Mutating a minibinder against RadC

The target was the DNA repair protein RadC from Betaproteobacteria, possibly just one domain of it.

Target sequence: MAAATLTHPTPANDARRSPSNSPEAHPQAGGGLQLEFALKVVMSDDEILDRARDILARRLRQAETVLDSPSVVRDYLMMHCAELPHEVFGVLWLDARHALIEDERMFRGTLTQTSVYPRELVKAAVLKNAAACIVYHNHPSGSGEPSLADERLTQSLKDALAMIDVRVCDHFIVAGTAKPTSFAERGLL

Starting binder: DDDEFEEMYRLFTSRVKPGIEKYRKKLGMSREEMRRLARRIVREVREENPGLSREDQFADFIVLLARALRRLLERRRRRRRRRRRRRR

Predicted structure:
């Protein structure tokens, strides 16, 4: 008497898992494996990258405390920003538990074009009821080195957001496939 | 108008009261000195960009106040360093 009595007919609904008298039922004769392999090969690079971005975004949203997951933040930012042909500046808004509220892109183009205004971050922080944030931008040049302008902007944001009790926890620079540069790790925060 | 000024001042400062107190203590400022600074910043916001929405004006108030407080902190640090060098 086999352990087939473990239960229940497991097979009926999942018996779309090919009927038992089908050579492709479970496991399938070559044809099913080749089709499954072919479907994986047909996924375009863009589809794979989109799926990876979705996975990384989900991991970031599911993190109980974003600050305890720096590799999750770095992976997310690399996947979403590294290949952009222009500079973006963005903010990860965090609640009082440092869980992610929202990733907000606030600028496209060069940072020296003065389209990153501290007052816009102040407005956004109030509207989102944020308690903290991580700011980021990419360097299409591929250099992860902070500029003096980056340091000055970061200080201005820290000063302004501190007035409304919003902490700037870090600033990341994304540059190609290199590990994103952290202002906090550099002692620049 | 003075009534709008007082309303704006009250609204803006109430929303940032914890940050104001933190900086005030750090700078060794009296509450009166901080109040004078905040009133000056409200006036500056009204004069420089009168067409902005109240929300934009509040955000500008935050940025300008924080900037002024940072400059005061830096001046105190420079004065302390000069005094320590003279006492050598």
């Amino acid at each position: 008497m086999a352990a087939a009595t473990l239960t229940h007919p497991t097979p009926a609904n999942d018996a779309r898992r090919s009927p038992s008298n089908s050579p492709e039922a479970h496991p399938q004769a070559g044809g099913g494996l080749q089709l499954e392999f072919a479907l994986k090969v047909v996924m375009s690079d863009d589809e794979i990258l989109d799926r990876a971005r979705d996975i990384l975004a989900r991991r970031l949203r599911q993190a109980e405390t974003v600050l305890d997951s720096p590799s999750v933040v770095r992976d997310y930012l690399m996947m979403h920003c590294a290949e952009l042909p222009h500079e973006v500046f963005g903010v990860l808004w965090l609640d009082a538990r440092h869980a992610l509220i929202e990733d907000e892109r606030m600028f496209r183009g060069t940072l020296t074009q003065t389209s990153v205004y501290p007052r816009e971050l102040v407005k956004a922080a109030v509207l989102k009821n944020a308690a903290a944030c991580i700011v980021y931008h990419n360097h299409p040049s591929g250099s992860g080195e902070p500029s003096l302008a980056d340091e000055r902007l970061t200080q201005s944001l820290k000063d302004a957001l501190a007035m409304i009790d919003v902490r700037v926890c870090d600033h990341f620079i994304v540059a190609g496939t290199a590990k994103p540069t952290s202002f906090a790790e550099r002692g620049l925060l | 108008d003075d009534d709008e000024f007082e309303e704006m001042y009250r609204l803006f400062t109430s929303r940032v009261k914890p940050g104001i107190e933190k900086y005030r203590k750090k700078l060794g400022m009296s509450r009166e000195e901080m109040r004078r600074l905040a009133r000056r910043i409200v006036r500056e916001v009204r004069e420089e960009n009168p067409g902005l929405s109240r929300e934009d004006q509040f955000a500008d108030f935050i940025v300008l106040l924080a900037r002024a407080l940072r400059r005061l902190l830096e001046r105190r640090r420079r004065r302390r360093r000069r005094r320590r060098r003279r006492r050598r």

Every structure and binding effect described here was computed, not measured.

The first trial was L52V, at a binder loop residue that only grazed the target's Arg119. Set against the starting design, it was predicted to bind about equally well. Valine made no steady contact, but there had probably been little to lose, so the starting sequence remained the working design.

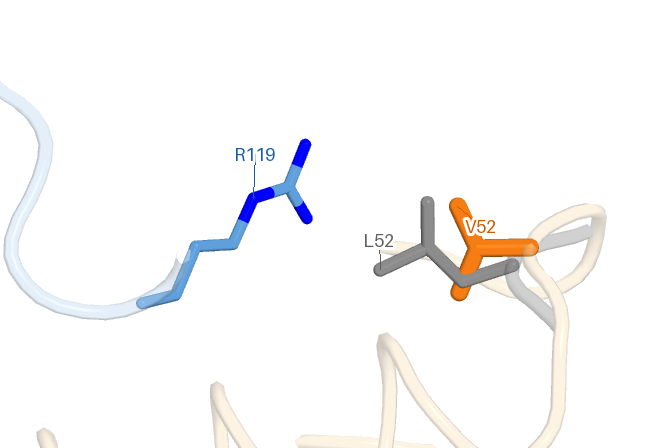
L52V near the target's Arg119, with the old side chain gray, the new one orange and target residues blue, as in all close-ups. These views use one predicted model apiece and draw its polar contacts as dashes; the text goes by what most predictions agree on, which may be fewer bonds.

Trial 2 was A59E in the binder's helix 3, where alanine sat against the target's Arg119, Val122 and Lys123. The variant was predicted to engage RadC about as tightly as the working design and was not kept. Its pose differed, however: glutamate met the target's Ile55 and formed salt bridges with its Arg58 and Arg59. The tie therefore did not show that glutamate fitted the original site.

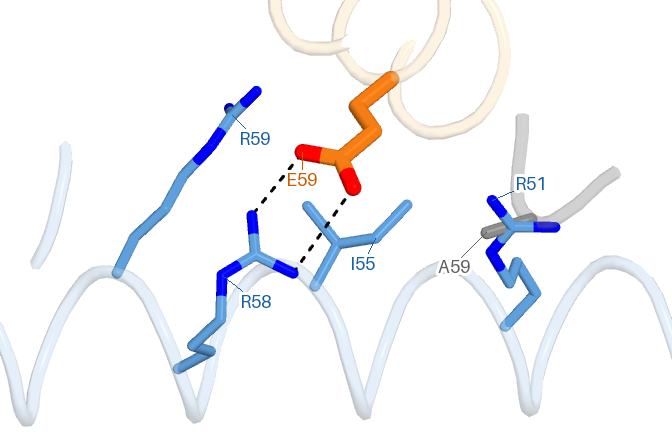
A59E with the target's Ile55, Arg58 and Arg59, the old binder laid onto the new pose.

Trial 3 was L52R+E55L. Leu52 had brushed the target's Arg119, and Glu55, in helix 3, its Lys123. Swapping in the pair gave a stronger predicted binder, which became the working design. Leu55 nestled against the target's Lys123, Val126 and Leu127, and the binder's Phe58 picked up Ile164. Arg52 lay near the like-charged Arg119, so the added hydrophobic packing seemed the likelier cause, though neither mutation was isolated.

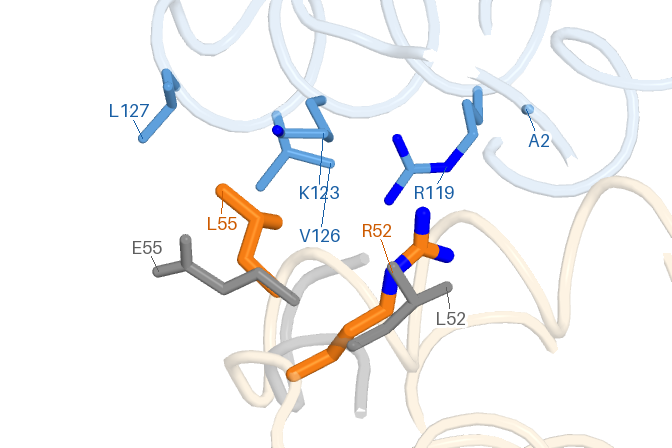
L52R+E55L with the target's Arg119, Lys123, Val126 and Leu127.

Trial 4 was I62V, at a helix 3 residue touching the target's Val122, Ala160, Met163 and Ile164. Its predicted effect was to improve binding, and it was carried forward. Valine kept every partner except Ile164. Having one carbon fewer may have eased the fit in a tight hydrophobic spot.

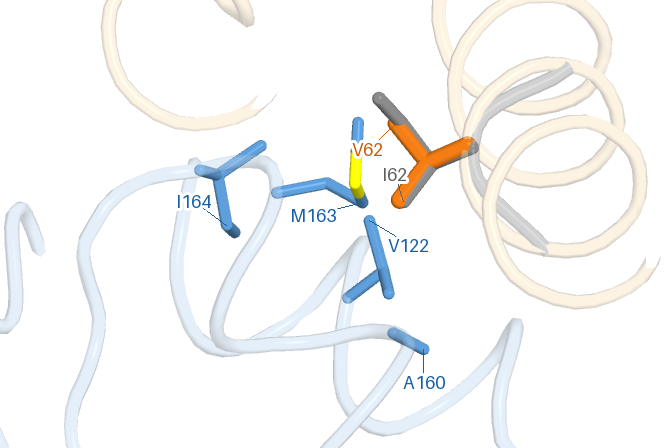
I62V among the target's Val122, Ala160, Met163 and Ile164.

Trial 5, V62G+V63Y, changed that valine and its neighbor, which rested on the target's Pro118 and Arg119. The pair fell far below the working design in predicted binding and was dropped. No reliable pose emerged. Glycine could have emptied the hydrophobic spot and loosened the helix, or tyrosine could have been too bulky.

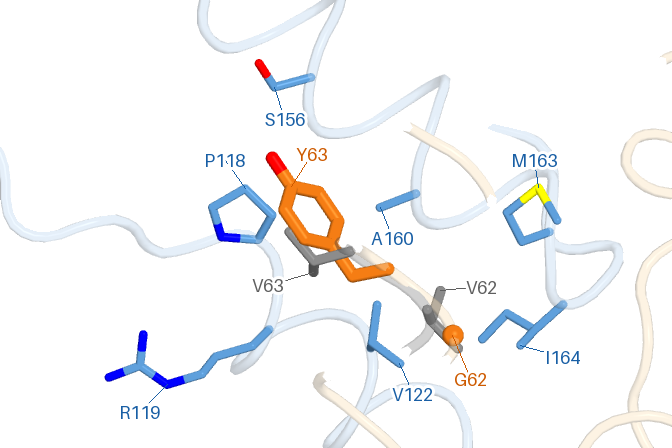
V62G+V63Y laid onto the earlier pose, with the target's Pro118, Arg119, Val122 and Met163.

Trial 6 was L55A+F58N. Leu55 had covered the target's Lys123, Val126 and Leu127, and Phe58, also in helix 3, its Ile164. This binder was predicted to hold on far less tightly and was discarded. Ala55 only skimmed Lys123, and Asn58 had no lasting partner. The binder's Arg15 gained backbone hydrogen bonds to Ala130 and Ile164, apparently too little to replace two large hydrophobic side chains.

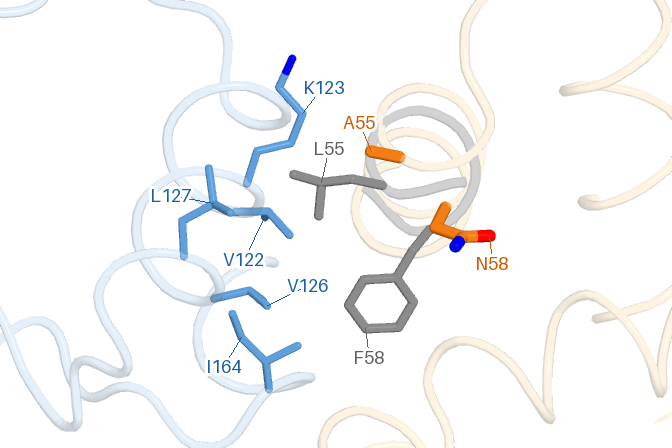
L55A+F58N with the target's Lys123, Val126, Leu127 and Ile164.

Trial 7 was G19N+D60L. Gly19, in helix 1, had been marginally in contact with the target's Met163, as had Asp60 with Arg119. With both swapped in, predicted binding strengthened, giving a new working design. Asn19 lay against Met163 and hydrogen bonded to the target's Asp165 and the backbone of Ala162 and Met163. An amide suits such a helix end, where backbone carbonyls lack partners. Leu60 leaned on Arg119, while the binder's Leu11 reached Val126 and its Arg15 bonded to the Ile164 backbone. Either mutation could have contributed.

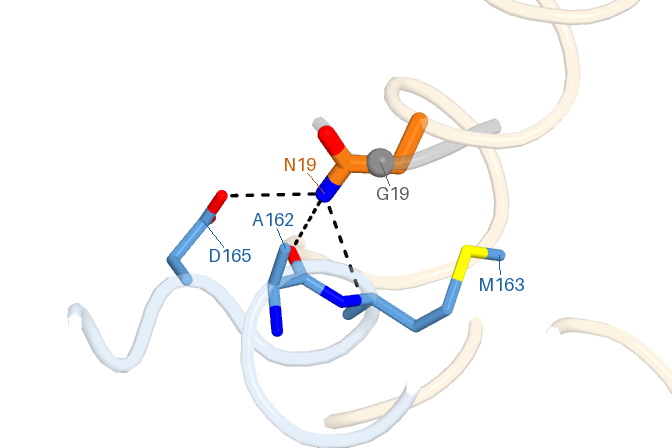
G19N with the target's Ala162, Met163 and Asp165.

Trial 8, F58I, replaced the binder ring resting on the target's Ile164. It reduced predicted binding, so Phe58 stayed. Isoleucine made no steady contact, the binder's Leu55 lost Val126 and Leu127, and its Asn19 lost the bond to Ala162. Hydrophobicity alone seemed insufficient, and the ring's reach probably helped seat its neighbors.

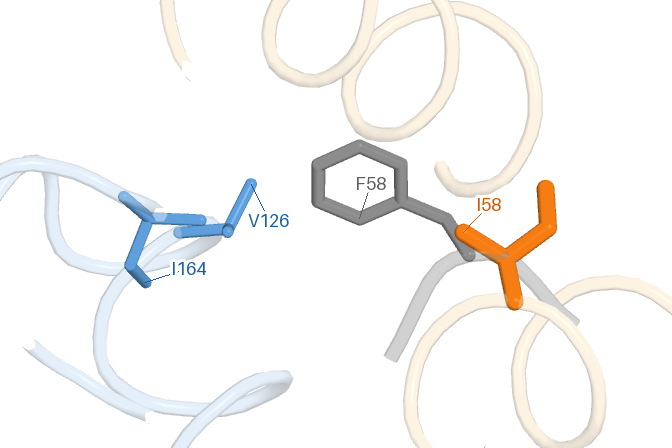
F58I with the target's Val126 and Ile164.

Trial 9 was L11I+F58E, at binder residues touching the target's Val126 and Ile164, respectively. The pair was predicted to underperform the working design and was set aside. Neither replacement held a contact, and the binder's Arg15 lost its backbone bond. Glutamate was probably a poor match for this nonpolar surface, though L11I may have shared the blame.

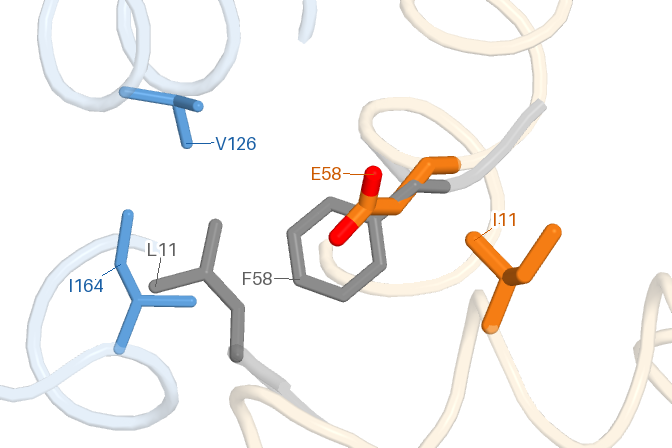
L11I+F58E with the target's Val126 and Ile164.

Trial 10 was R15Q+L60N. Arg15, in helix 1, had bonded to the target's Ile164 backbone and touched Asp165, while Leu60 lay on Arg119. The variant was expected to bind about as tightly as the working design, which stayed. Gln15 had no stable contact and Asn60 hardly reached Arg119, suggesting that neither original side chain was essential.

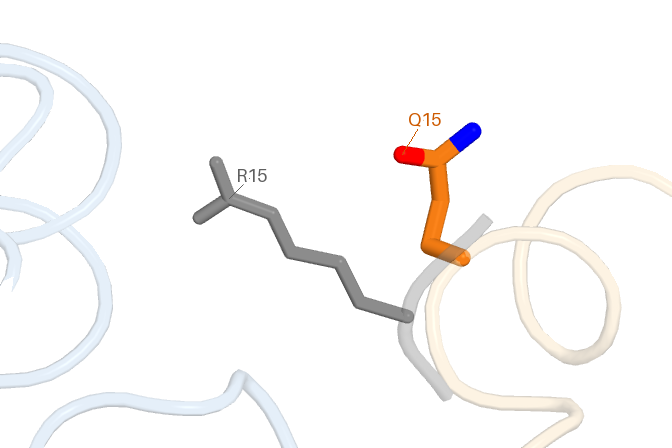
R15Q, with the old binder laid onto the new pose and no target residue close enough to draw.

Trial 11 was Y23F+L60Y, where Tyr23 in helix 1 had met the target's Met163 and Leu60 its Arg119. These swaps left predicted binding about level and were not adopted. Both new rings kept the old partners, although the binder's Leu11 and Arg15 lost contacts. The Tyr23 hydroxyl looked dispensable, and position 60 again looked tolerant.

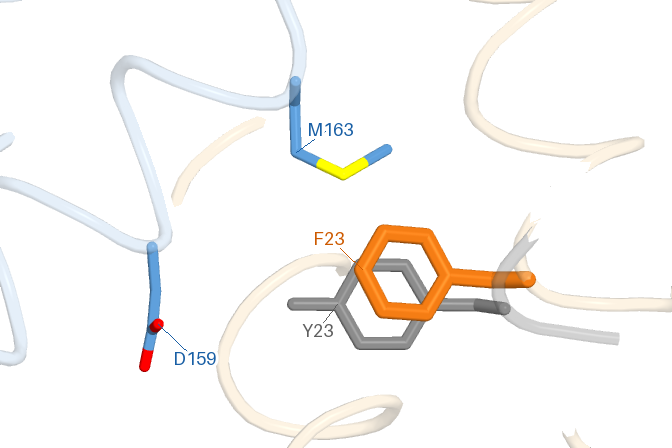
Y23F with the target's Asp159 and Met163.

Trial 12 was D56W+F58I. The binder's Asp56 had formed a salt bridge with the target's Lys123 while sitting near the like-charged Glu120, and Phe58 had touched Ile164. The pair lowered predicted binding and was rejected. Trp56 lay on Arg119, giving up the salt bridge, and Ile58 again found no partner. Since F58I had hurt by itself, the tryptophan's effect remained unclear.

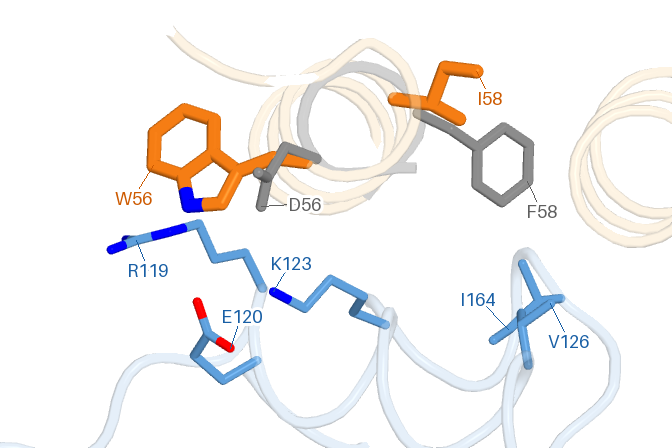
D56W+F58I with the target's Arg119, Glu120, Lys123 and Ile164.

Trial 13 was L55Y+V62L. Leu55 had spanned the target's Lys123, Val126 and Leu127, and Val62 its Val122, Ala160 and Met163. The variant trailed the working design in predicted binding and was dropped. Tyr55 retained only Lys123, Leu62 made just glancing contacts, and the binder's Phe58 and Leu65 lost Ile164 and Met163. The larger side chains may have propped the surfaces apart.

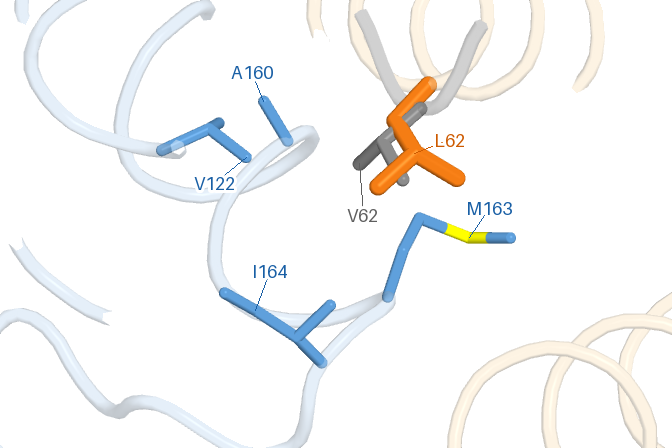
V62L with the target's Val122, Ala160, Met163 and Ile164.

Trial 14 was M8I+N19I in helix 1. Met8 had scarcely touched the target's Val126, while Asn19 bonded to Ala162, Met163 and Asp165. This binder was modelled as engaging less tightly and was not kept. Ile8 had no steady contact. Ile19 touched Met163 and Asp165, but its side chain could not hydrogen bond, which probably explained the decline.

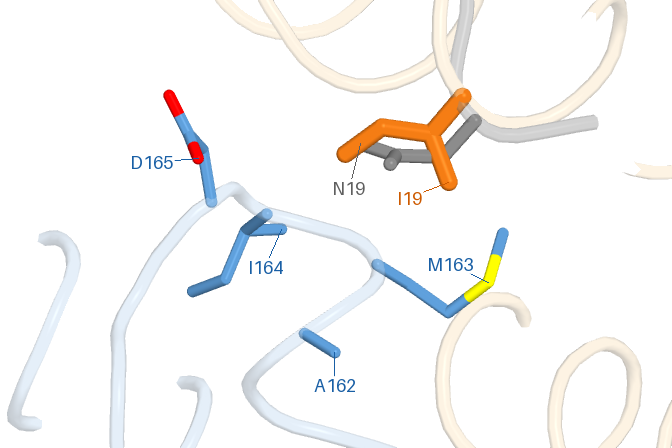
N19I with the target's Ala162, Met163 and Asp165.

Trial 15 was A59F+L60Y. Ala59 had been tucked against the target's Arg119, Val122 and Lys123, and Leu60 against Arg119. Introducing both rings gave a weaker predicted binder, so the working design stood. Tyr60 kept Arg119, but Phe59 lost it, and the binder's Leu55 came off Lys123 and Val126. L60Y had been tolerated in trial 11, so crowding by Phe59 was the likelier cause.

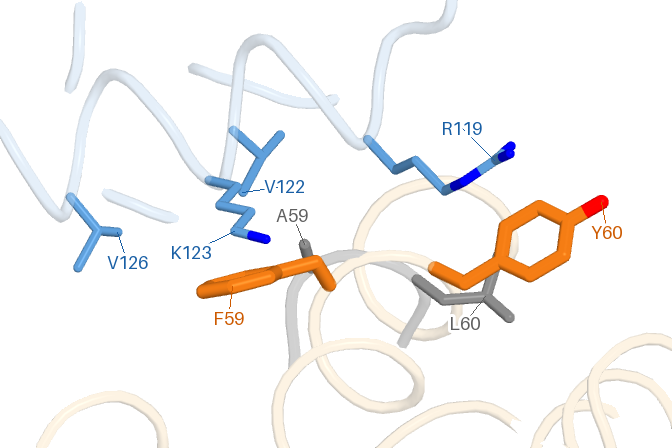
A59F+L60Y with the target's Arg119, Val122, Lys123 and Val126.

Trial 16 was R15Y+R70S. Arg15 had bonded to the target's Ile164 backbone, and Arg70, in helix 3, had formed a salt bridge with its Asp159. Predicted binding dropped sharply, and the pair was discarded. Tyr15 touched Val126 and Ile164, the binder's Leu11 lost Val126, and Ser70 offered Asp159 only a hydrogen bond. As Arg15 had been replaceable in trial 10, the lost salt bridge or an intruding tyrosine seemed the more plausible explanation.

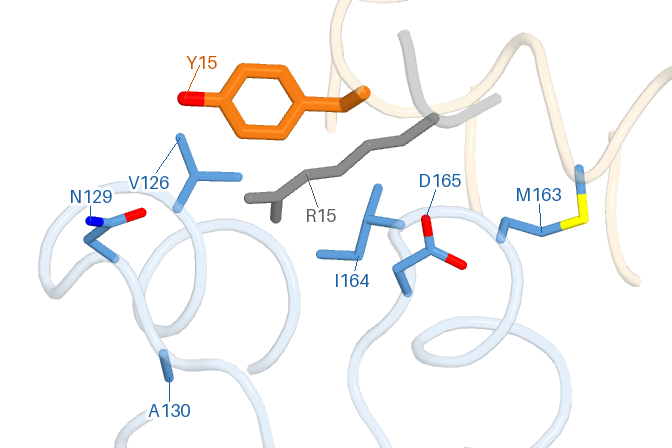
R15Y with the target's Val126, Ile164 and Asp165.

Trial 17 was R15Q+A66I, changing the binder's arginine at the target's Ile164 and Asp165 and its helix 3 alanine against Asp159. It was predicted to fall far short of the working design and was rejected. No pose could be trusted. R15Q had been tolerated earlier, so suspicion fell on isoleucine, which may not have fitted where alanine did.

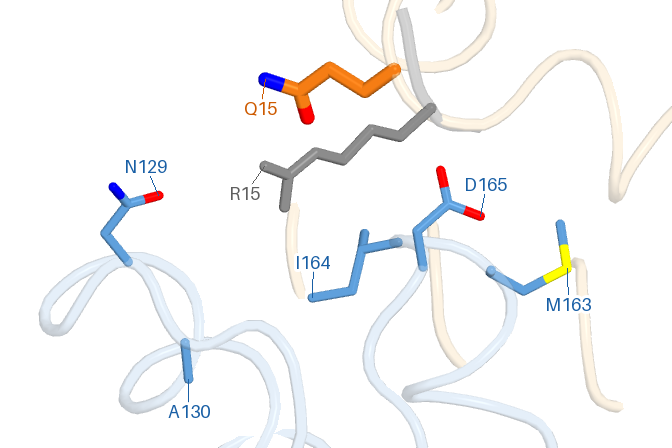
R15Q laid onto the earlier pose, with the target's Met163, Ile164 and Asp165.

Trial 18 was D1S+N19A. The binder's Asp1 had no steady target contact, whereas Asn19 bonded to Ala162, Met163 and Asp165. The variant was expected to bind less tightly and was not adopted. Ser1 also stayed clear of the target, and Ala19 kept only its packing on Met163. As with N19I, the missing hydrogen bonds were the probable cause.

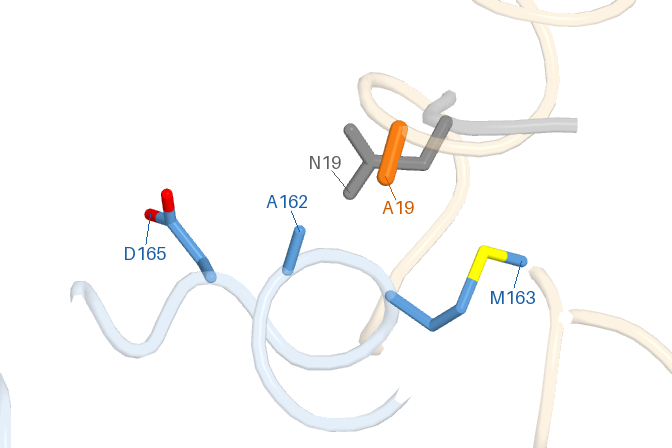
N19A with the target's Ala162, Met163 and Asp165.

The best design was therefore the one from trial 7, carrying G19N+L52R+E55L+D60L+I62V. It was predicted to bind far better than the start, with a confidently modelled interface.

Final binder: DDDEFEEMYRLFTSRVKPNIEKYRKKLGMSREEMRRLARRIVREVREENPGRSRLDQFALFVVLLARALRRLLERRRRRRRRRRRRRR

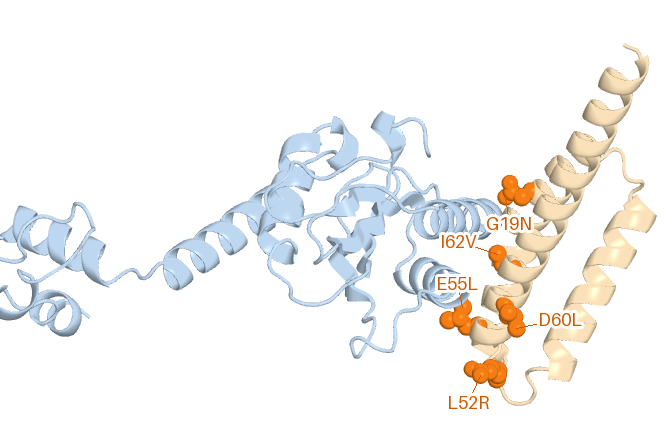
The final complex, with the target pale blue, the binder pale orange and side chains that differ from the start as orange spheres.

Overall, the predictions favored close hydrophobic packing on the target's Val122, Val126, Leu127, Met163 and Ile164. On the binder, that meant leucine at 55, phenylalanine at 58 and a compact valine at 62, with Tyr23, Leu65 and Leu69 around Met163 and Val63 on Pro118. At the edge, they favored Asn19 hydrogen bonding to the target's Asp165 and nearby backbone. The salt bridges from the binder's Asp56 to Lys123 and Arg70 to Asp159 looked worth keeping, though neither was tested alone.

Binder positions 52 and 60 appeared forgiving, and 15 accepted glutamine in one pairing. The predictions argued against giving up the ring at 58 or the amide at 19, departing far from leucine's size at 55 or valine's at 62, and putting bulky residues in place of Ala59 or Ala66. Most of those warnings came from paired mutations, so they were less certain than the single-mutation results for Phe58 and Val62.